Client: My target is a single-strand DNA-binding protein from Shewanella. How does the starting design sit on it?

Target: MYRGTITLEGNIGQAPAITFLEGNERSRGEKRPILKLNVKYDRLVNGPNNEGLIDKGGVWIAVDYWKKDGPALAQLLQKGMRILVIGEPRAEPWENDQGVMEPGFCITAESISILPRRIASITLEEKAPYQPHAAQVPYQDDSSYEPRY

Starting binder: DEAEKEKRKKIIKKLKKYIEYFEKQIKKLEKEIKEAEESGGDDGDEDSDEARNNYQMLRAFLDVSKEQYEKYQKKLEEEERKLQ

Predicted starting complex, target first:
Amino acid sequence: MYRGTITLEGNIGQAPAITFLEGNERSRGEKRPILKLNVKYDRLVNGPNNEGLIDKGGVWIAVDYWKKDGPALAQLLQKGMRILVIGEPRAEPWENDQGVMEPGFCITAESISILPRRIASITLEEKAPYQPHAAQVPYQDDSSYEPRY
Amino acid sequence: DEAEKEKRKKIIKKLKKYIEYFEKQIKKLEKEIKEAEESGGDDGDEDSDEARNNYQMLRAFLDVSKEQYEKYQKKLEEEERKLQ
Repeated sequence: MYRGTITLEGNIGQAPAITFLEGNERSRGEKRPILKLNVKYDRLVNGPNNEGLIDKGGVWIAVDYWKKDGPALAQLLQKGMRILVIGEPRAEPWENDQGVMEPGFCITAESISILPRRIASITLEEKAPYQPHAAQVPYQDDSSYEPRY
Repeated sequence: DEAEKEKRKKIIKKLKKYIEYFEKQIKKLEKEIKEAEESGGDDGDEDSDEARNNYQMLRAFLDVSKEQYEKYQKKLEEEERKLQ
């Protein structure tokens, strides 16, 4: 009840994967895409004697994202990007190839947001120019002009 | 009948493995939470925001781990009764 969602920041560890599940009645038989990520969560805690943050080692957390824009988001996401994930936590333990139990911490994501760390540039599609044709003047782009959006 | 009992014994062995794992994981999480509470100050510092996020993560995974631990314990008790 009061443990519905958590917020977590981490770095993508592998190229994003899209998996399709068979459709059901809710999807009217259409296959449902799932964006799957492995995210490394940094464990930064206050150091002793007020010396700032220390790194206690990272934790790998699986992230499943079920929304329809998952495939589009997967094309934007890259290994190494830092993201913010909001979603419901789960623990599904599993046994690795060496017989060792792993925690299987995962999040069913409600949202994934890209944080700008390590991003050199972002390009948006330009909006179509809005210009009344009745006042026709030669139009030139001024490279010193930057929209404030 | 004997095949069914052998399958049940495998299930019981797996459940005991999960229960032992979650018991250890819960103890680790509780220790880390206690350490965070003893060292934590919530004064709005940027560094304290990251520490607060770590605390919230630990809290959330402790809750789900306890739920799984109790669920597996109930399942183990049921499977052990069926084996007798």

Consultant: Two binder helices lie against the target's strands and loops. On the first, Tyr18, Tyr21 and Phe22 cover a patch including target Pro93 and Met101. On the second, Met57 and Phe61 meet a hydrophobic surface around target Leu8 and Ile61. Salt bridges flank them. Every structure and binding effect here is a computational judgment from a predicted interface, not a measurement.

Client: The first round is M57K. Binder Met57 rests against target Leu8 and Tyr41. Does the swap sacrifice binding strength?

Consultant: Yes, predicted strength is sacrificed, and the binder has no reliable placement. Lysine probably pays for burying a charge on a nonpolar surface. The starting design remains the parent sequence, the best so far.

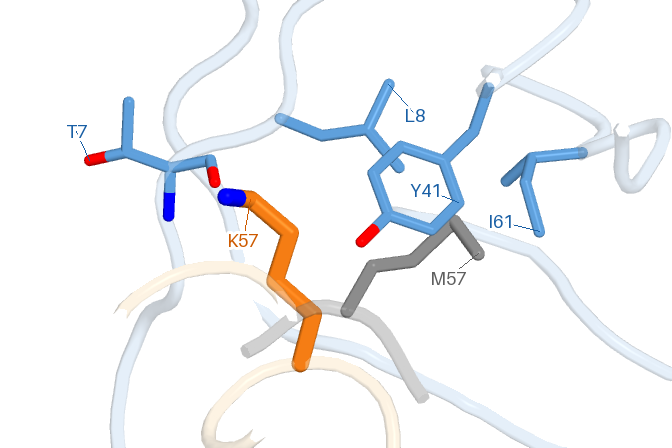
M57K near target Leu8 and Tyr41, with the old side chain gray, the new one orange and target residues blue. Here and below, any dashes link polar atoms that lie close in one sampled model; the discussion ignores those that don't recur across predictions.

Client: Estimate whether K17R/M57L improves, impairs or maintains binding. Besides Met57, it replaces binder Lys17, which pairs with target Glu95 and leans on Met101.

Consultant: It likely maintains predicted binding, so the parent sequence stays. Arg17 keeps the salt bridge but leaves Met101, while Leu57 holds only Tyr41. Preserving charge at one site and hydrophobicity at the other may suffice.

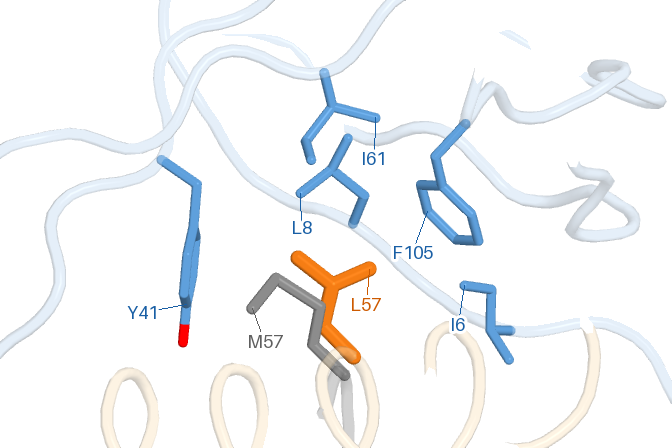
M57L beside target Leu8, Tyr41 and Ile61.

Client: What would you expect from F22Y? Binder Phe22 lies against target Ala91 and Pro93.

Consultant: Expect roughly unchanged binding, and the swap is not kept. Tyrosine retains both contacts and hydrogen-bonds to the Ala91 backbone, which may only repay the cost of taking its hydroxyl out of water.

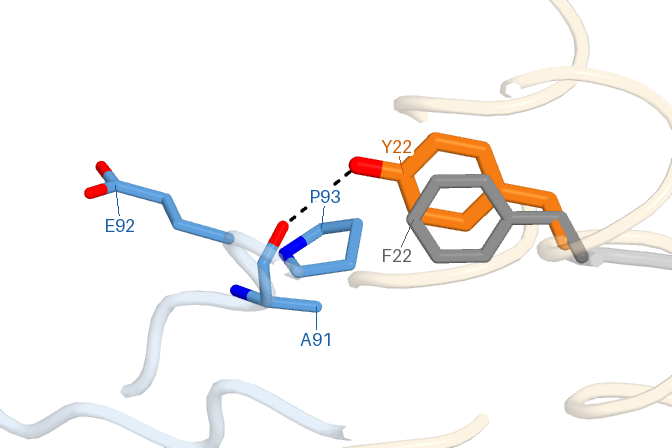
F22Y beside target Ala91 and Pro93.

Client: Binder Ser65 just grazes target Ala91 and Phe105. Does S65V cost strength?

Consultant: No, predicted strength improves, and this becomes the parent sequence. Valine grazes the same residues, so contacts don't explain the gain. A small nonpolar group may suit these surroundings better than a hydroxyl.

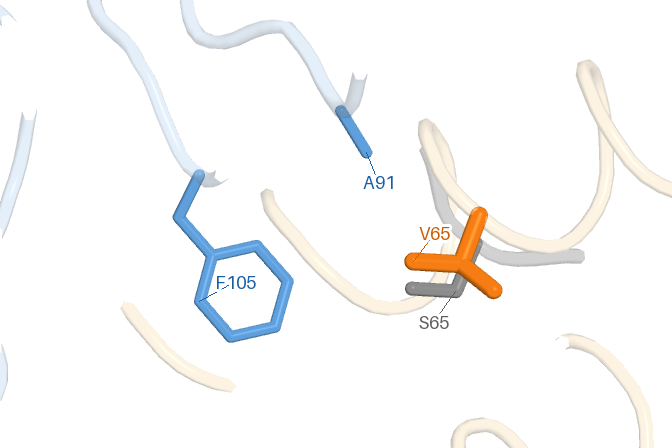
S65V beside target Ala91 and Phe105.

Client: How would you rate A60P/F61S/V65F? Binder Ala60 brushes target Ile6 and Pro89, Phe61 nestles among Ile6, Ile61, Pro89 and Phe105, and Val65 skims Ala91 and Phe105.

Consultant: It likely impairs binding severely, with no dependable pose predicted, and is dropped. Proline could disrupt the helix, serine could leave a cavity, and phenylalanine could crowd its neighbors, but this round cannot separate those effects.

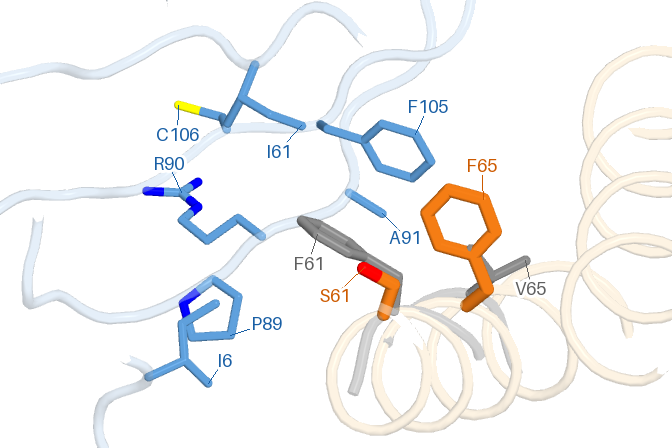
F61S and V65F near target Ile6, Ile61, Pro89, Ala91 and Phe105.

Client: What should I expect from K17E/E67Q? Binder Lys17 now engages target Glu95, Met101 and the Gly99 backbone, and binder Glu67 pairs with target Arg3.

Consultant: Expect weaker binding, so the parent sequence stands. Glu17 makes no lasting contact, and Gln67 only brushes target Tyr2 and Arg3. Binder Lys14 takes over Glu95, apparently without compensating. Putting an acid near Glu95 is a plausible cause, though neither swap is isolated.

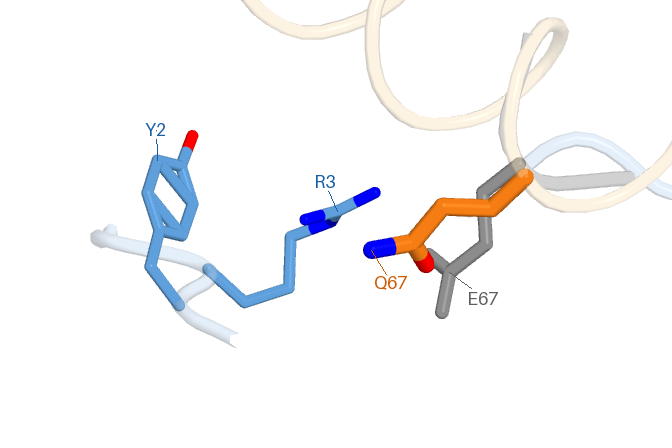
E67Q beside target Tyr2 and Arg3.

Client: Does F61L give up strength? It replaces the binder ring lying among target Ile6, Ile61, Pro89 and Phe105.

Consultant: Yes, predicted strength falls, and the swap is discarded. Of those partners, leucine keeps only Phe105. Binder Met57 picks up target Leu8 and Ile61, but the smaller side chain probably leaves the pocket underfilled.

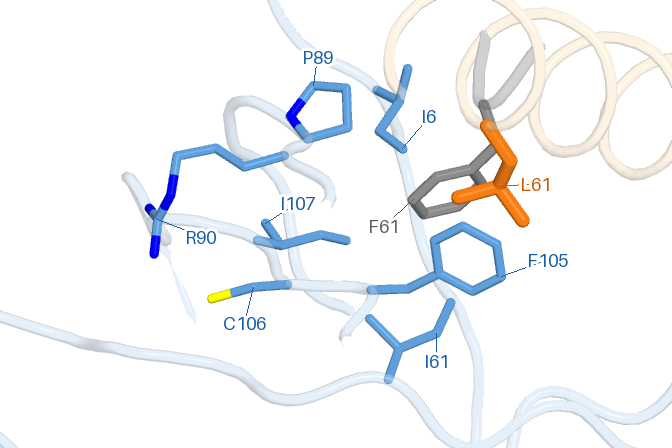
F61L among target Ile6, Ile61, Pro89 and Phe105.

Client: And your estimate for F61R, replacing the same ring in the same pocket?

Consultant: It likely impairs binding greatly, and no trustworthy pose is predicted. Arginine has bulk, but its charge is presumably unwelcome among hydrophobic side chains. Phe61 stays.

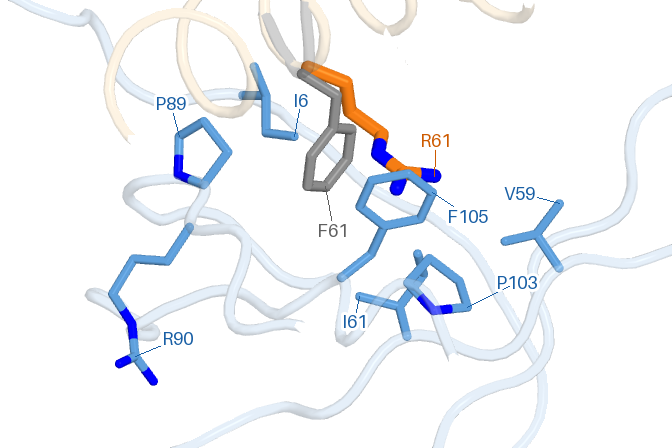
F61R laid onto the parent sequence's pose, near target Ile6, Ile61, Pro89 and Phe105.

Client: Binder Gln68 hydrogen-bonds to the backbone of target Ala91. What would Q68A do?

Consultant: Expect weaker binding, so Gln68 stays. Alanine makes only faint contact with Ala91 and has no side-chain group for that bond, which suggests the bond helps hold this end of the helix.

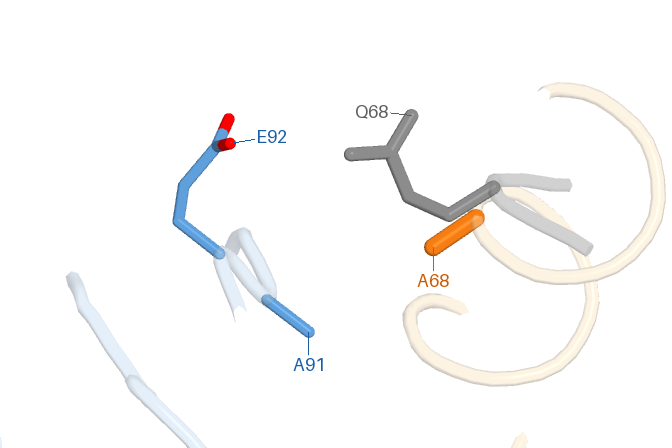
Q68A beside target Ala91 and Glu92.

Client: Does Q25M/E67Q sacrifice strength? Binder Gln25 lightly touches target Pro103 and Phe105, and binder Glu67 still pairs with target Arg3.

Consultant: No, predicted strength improves, and both swaps enter the parent sequence. Met25 settles against target Pro93, Pro103 and Phe105, while Gln67 gives up the salt bridge and skims target Met1. Methionine's flexible, nonpolar chain plausibly suits those rings, although the credit belongs to the pair.

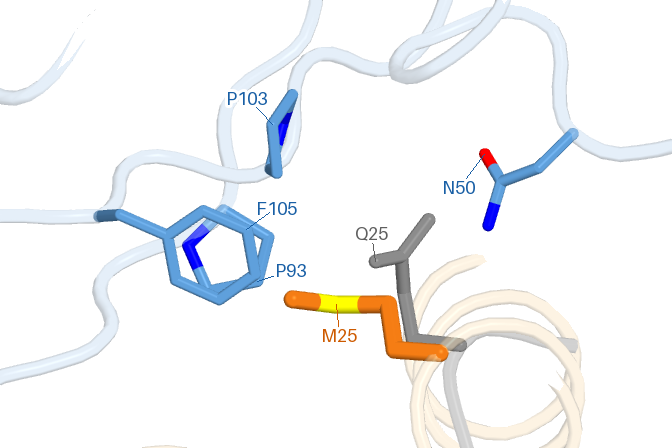
Q25M beside target Pro93, Pro103 and Phe105.

Client: Binder Gln56 has no persistent target contact. Would Q56K improve, impair or maintain binding?

Consultant: It likely maintains predicted binding and is not adopted. Lysine finds no lasting partner either, so this position probably contributes little.

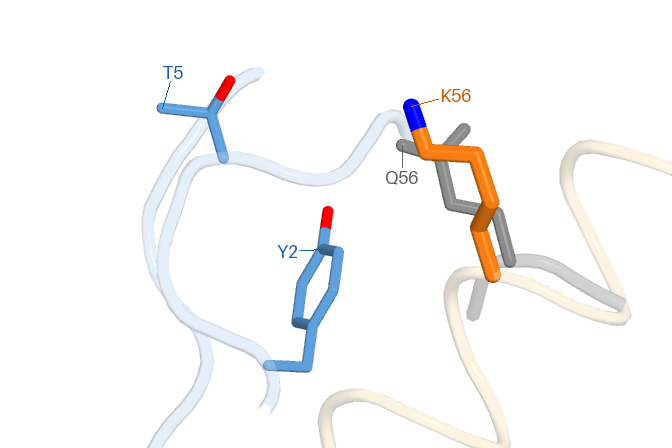
Q56K near target Tyr2 and Thr5.

Client: What would you expect from E32D/D47N/M57I? In the current parent sequence, Glu32 and Asp47 have no steady partners, while Met57 lies against target Ile6, Leu8 and Tyr41.

Consultant: Expect stronger binding, probably, and all three swaps are carried forward. Asp32 forms a salt bridge with target Arg43, Asn47 meets target Leu53, and Ile57 keeps methionine's partners. Binder Ser39 also gains a backbone hydrogen bond to target Asn46, though binder Lys28 comes near the like-charged Arg43. Better anchoring along this edge may explain the gain, but no swap earns individual credit.

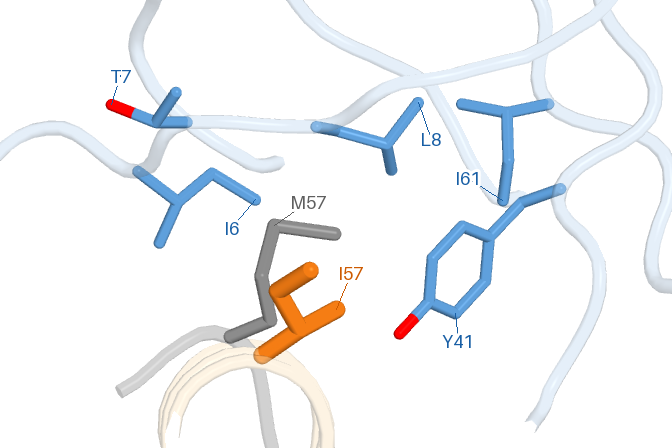
M57I beside target Ile6, Leu8 and Tyr41.

Client: Binder Glu50 rests on target Leu53. Is strength lost with E50I?

Consultant: No, predicted strength is preserved, and the parent sequence is unchanged. Isoleucine reaches target Leu44 as well as Leu53, but this patch may be too exposed for extra hydrophobic contact to pay.

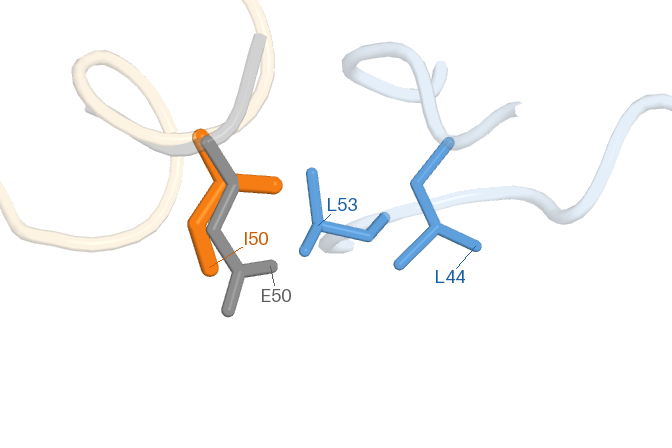
E50I beside target Leu44 and Leu53.

Client: Binder Ala51 just brushes target Leu44 and Asn46. What is your estimate for A51I?

Consultant: It likely maintains predicted binding, so Ala51 stays. Isoleucine sits against target Val45, Asn46 and Leu53, yet again more contact here brings no clear benefit.

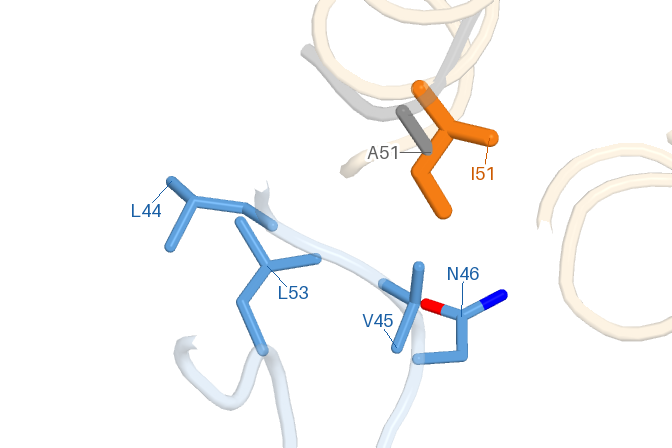
A51I beside target Leu44, Val45, Asn46 and Leu53.

Client: Binder Val64 fits against target Tyr2, Pro89 and Arg90. What should V64I bring?

Consultant: Expect weaker binding, likely, and the swap is left behind. Isoleucine keeps the same partners, but binder Asn53 loses its hydrogen bond to the backbone of target Thr7. The extra bulk may nudge the helix out of place, despite some new contacts elsewhere.

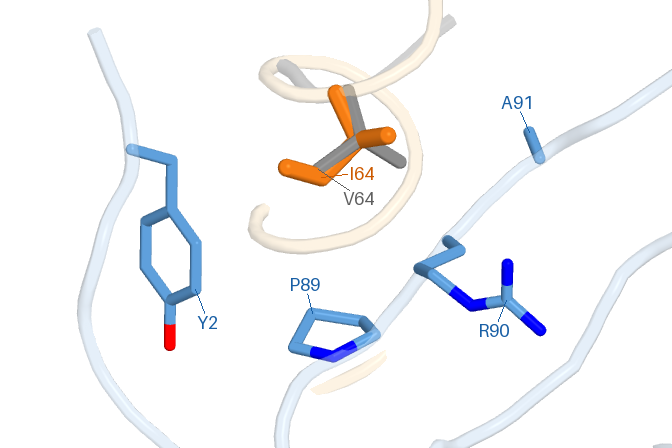
V64I beside target Tyr2, Pro89 and Arg90.

Client: Does K17Q/N54V sacrifice strength? Binder Lys17 holds target Glu95, Gly99 and Met101, and binder Asn54 hydrogen-bonds to target Tyr41.

Consultant: Yes, predicted strength drops sharply, and neither swap is kept. Gln17 only skims Glu95 and Met101, and Val54 sits loosely by Tyr41 and its neighbors. The bond from binder Asn53 to target Thr7 also disappears. Losing polar anchors on both helices probably explains it, in unknown shares.

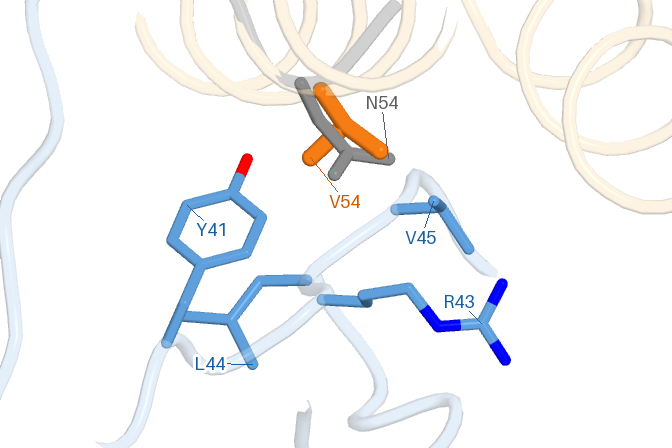
N54V beside target Tyr41, Arg43, Leu44 and Val45.

Client: Estimate the effect of F61L/V64L. Binder Phe61 fills its pocket by target Ile6, Ile61, Pro89 and Phe105, and Val64 meets Tyr2, Pro89 and Arg90.

Consultant: It likely impairs predicted binding heavily, so the parent sequence holds. Leu61 again keeps only Phe105, and Leu64 trades Tyr2 for target Ala91. Binder Tyr21 and Met25 both lose target Pro93. A larger neighbor apparently cannot replace the ring and may add strain.

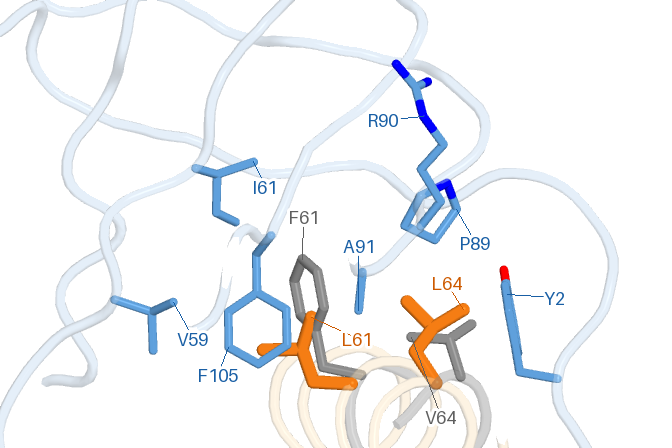
F61L and V64L near target Tyr2, Ile61, Pro89, Ala91 and Phe105.

Client: What would you expect from D32E/V65A? Binder Asp32 pairs with target Arg43, and Val65 grazes target Ala91 and Phe105.

Consultant: Expect much weaker binding, and both swaps are dropped. Glu32 has no steady partner, and Ala65 only brushes Ala91. Binder Tyr18 loses target Trp94 and Met25 loses Pro93, suggesting a wider shift. Glu32 does reach Arg43 in the starting design, so its length alone is an incomplete explanation.

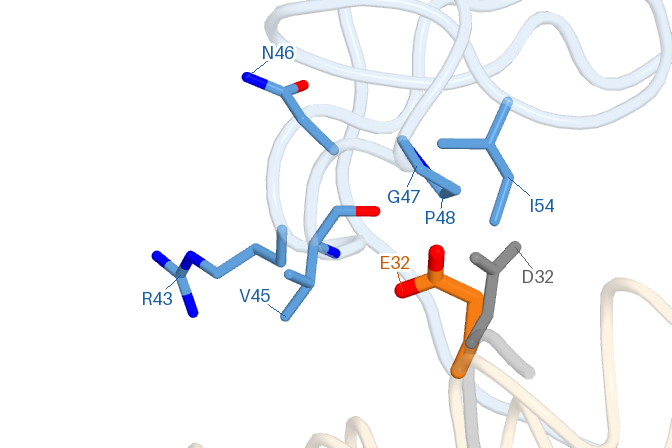
D32E near target Arg43, Val45 and Asn46.

Client: Which design comes out best overall?

Consultant: The one from round twelve, carrying Q25M/E32D/D47N/M57I/S65V/E67Q. Its interface is confidently modelled, and its predicted binding is far stronger than the starting design's.

Final binder: DEAEKEKRKKIIKKLKKYIEYFEKMIKKLEKDIKEAEESGGDDGDENSDEARNNYQILRAFLDVVKQQYEKYQKKLEEEERKLQ

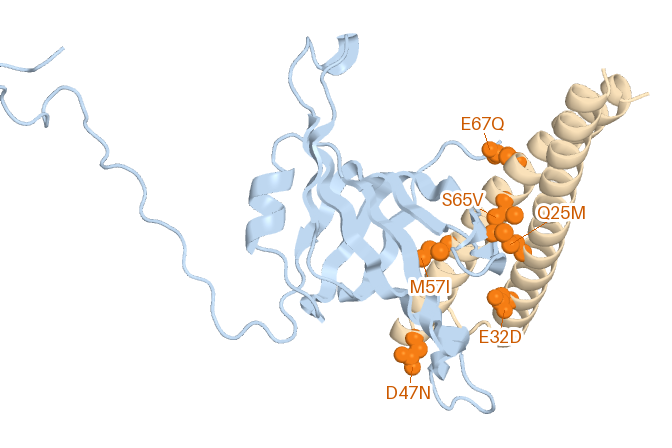
The final complex, with the target pale blue, the binder pale orange and side chains that differ from the start as orange spheres.

Client: So what does this target want from a binder?

Consultant: The predictions favor a closely fitted hydrophobic center. That means phenylalanine at binder position 61 for the pocket of target Ile6, Ile61, Pro89 and Phe105, a nonpolar residue such as isoleucine at 57, and valines at 64 and 65. On the first helix, aromatics at 18, 21 and 22, together with Met25, cover the surface around target Pro93.

Around that center, they favor binder Gln68 bonding to the backbone of target Ala91. With less certainty, because those swaps come in combinations, they also favor a positive residue at 17 for target Glu95, Asp32 for target Arg43, and Asn54 for target Tyr41.

They argue against charge at binder positions 57 or 61, a smaller residue at 61, extra bulk at 64, and probably proline within the helix. Added hydrophobicity at 50 or 51, or a positive charge at 56, brings no predicted gain.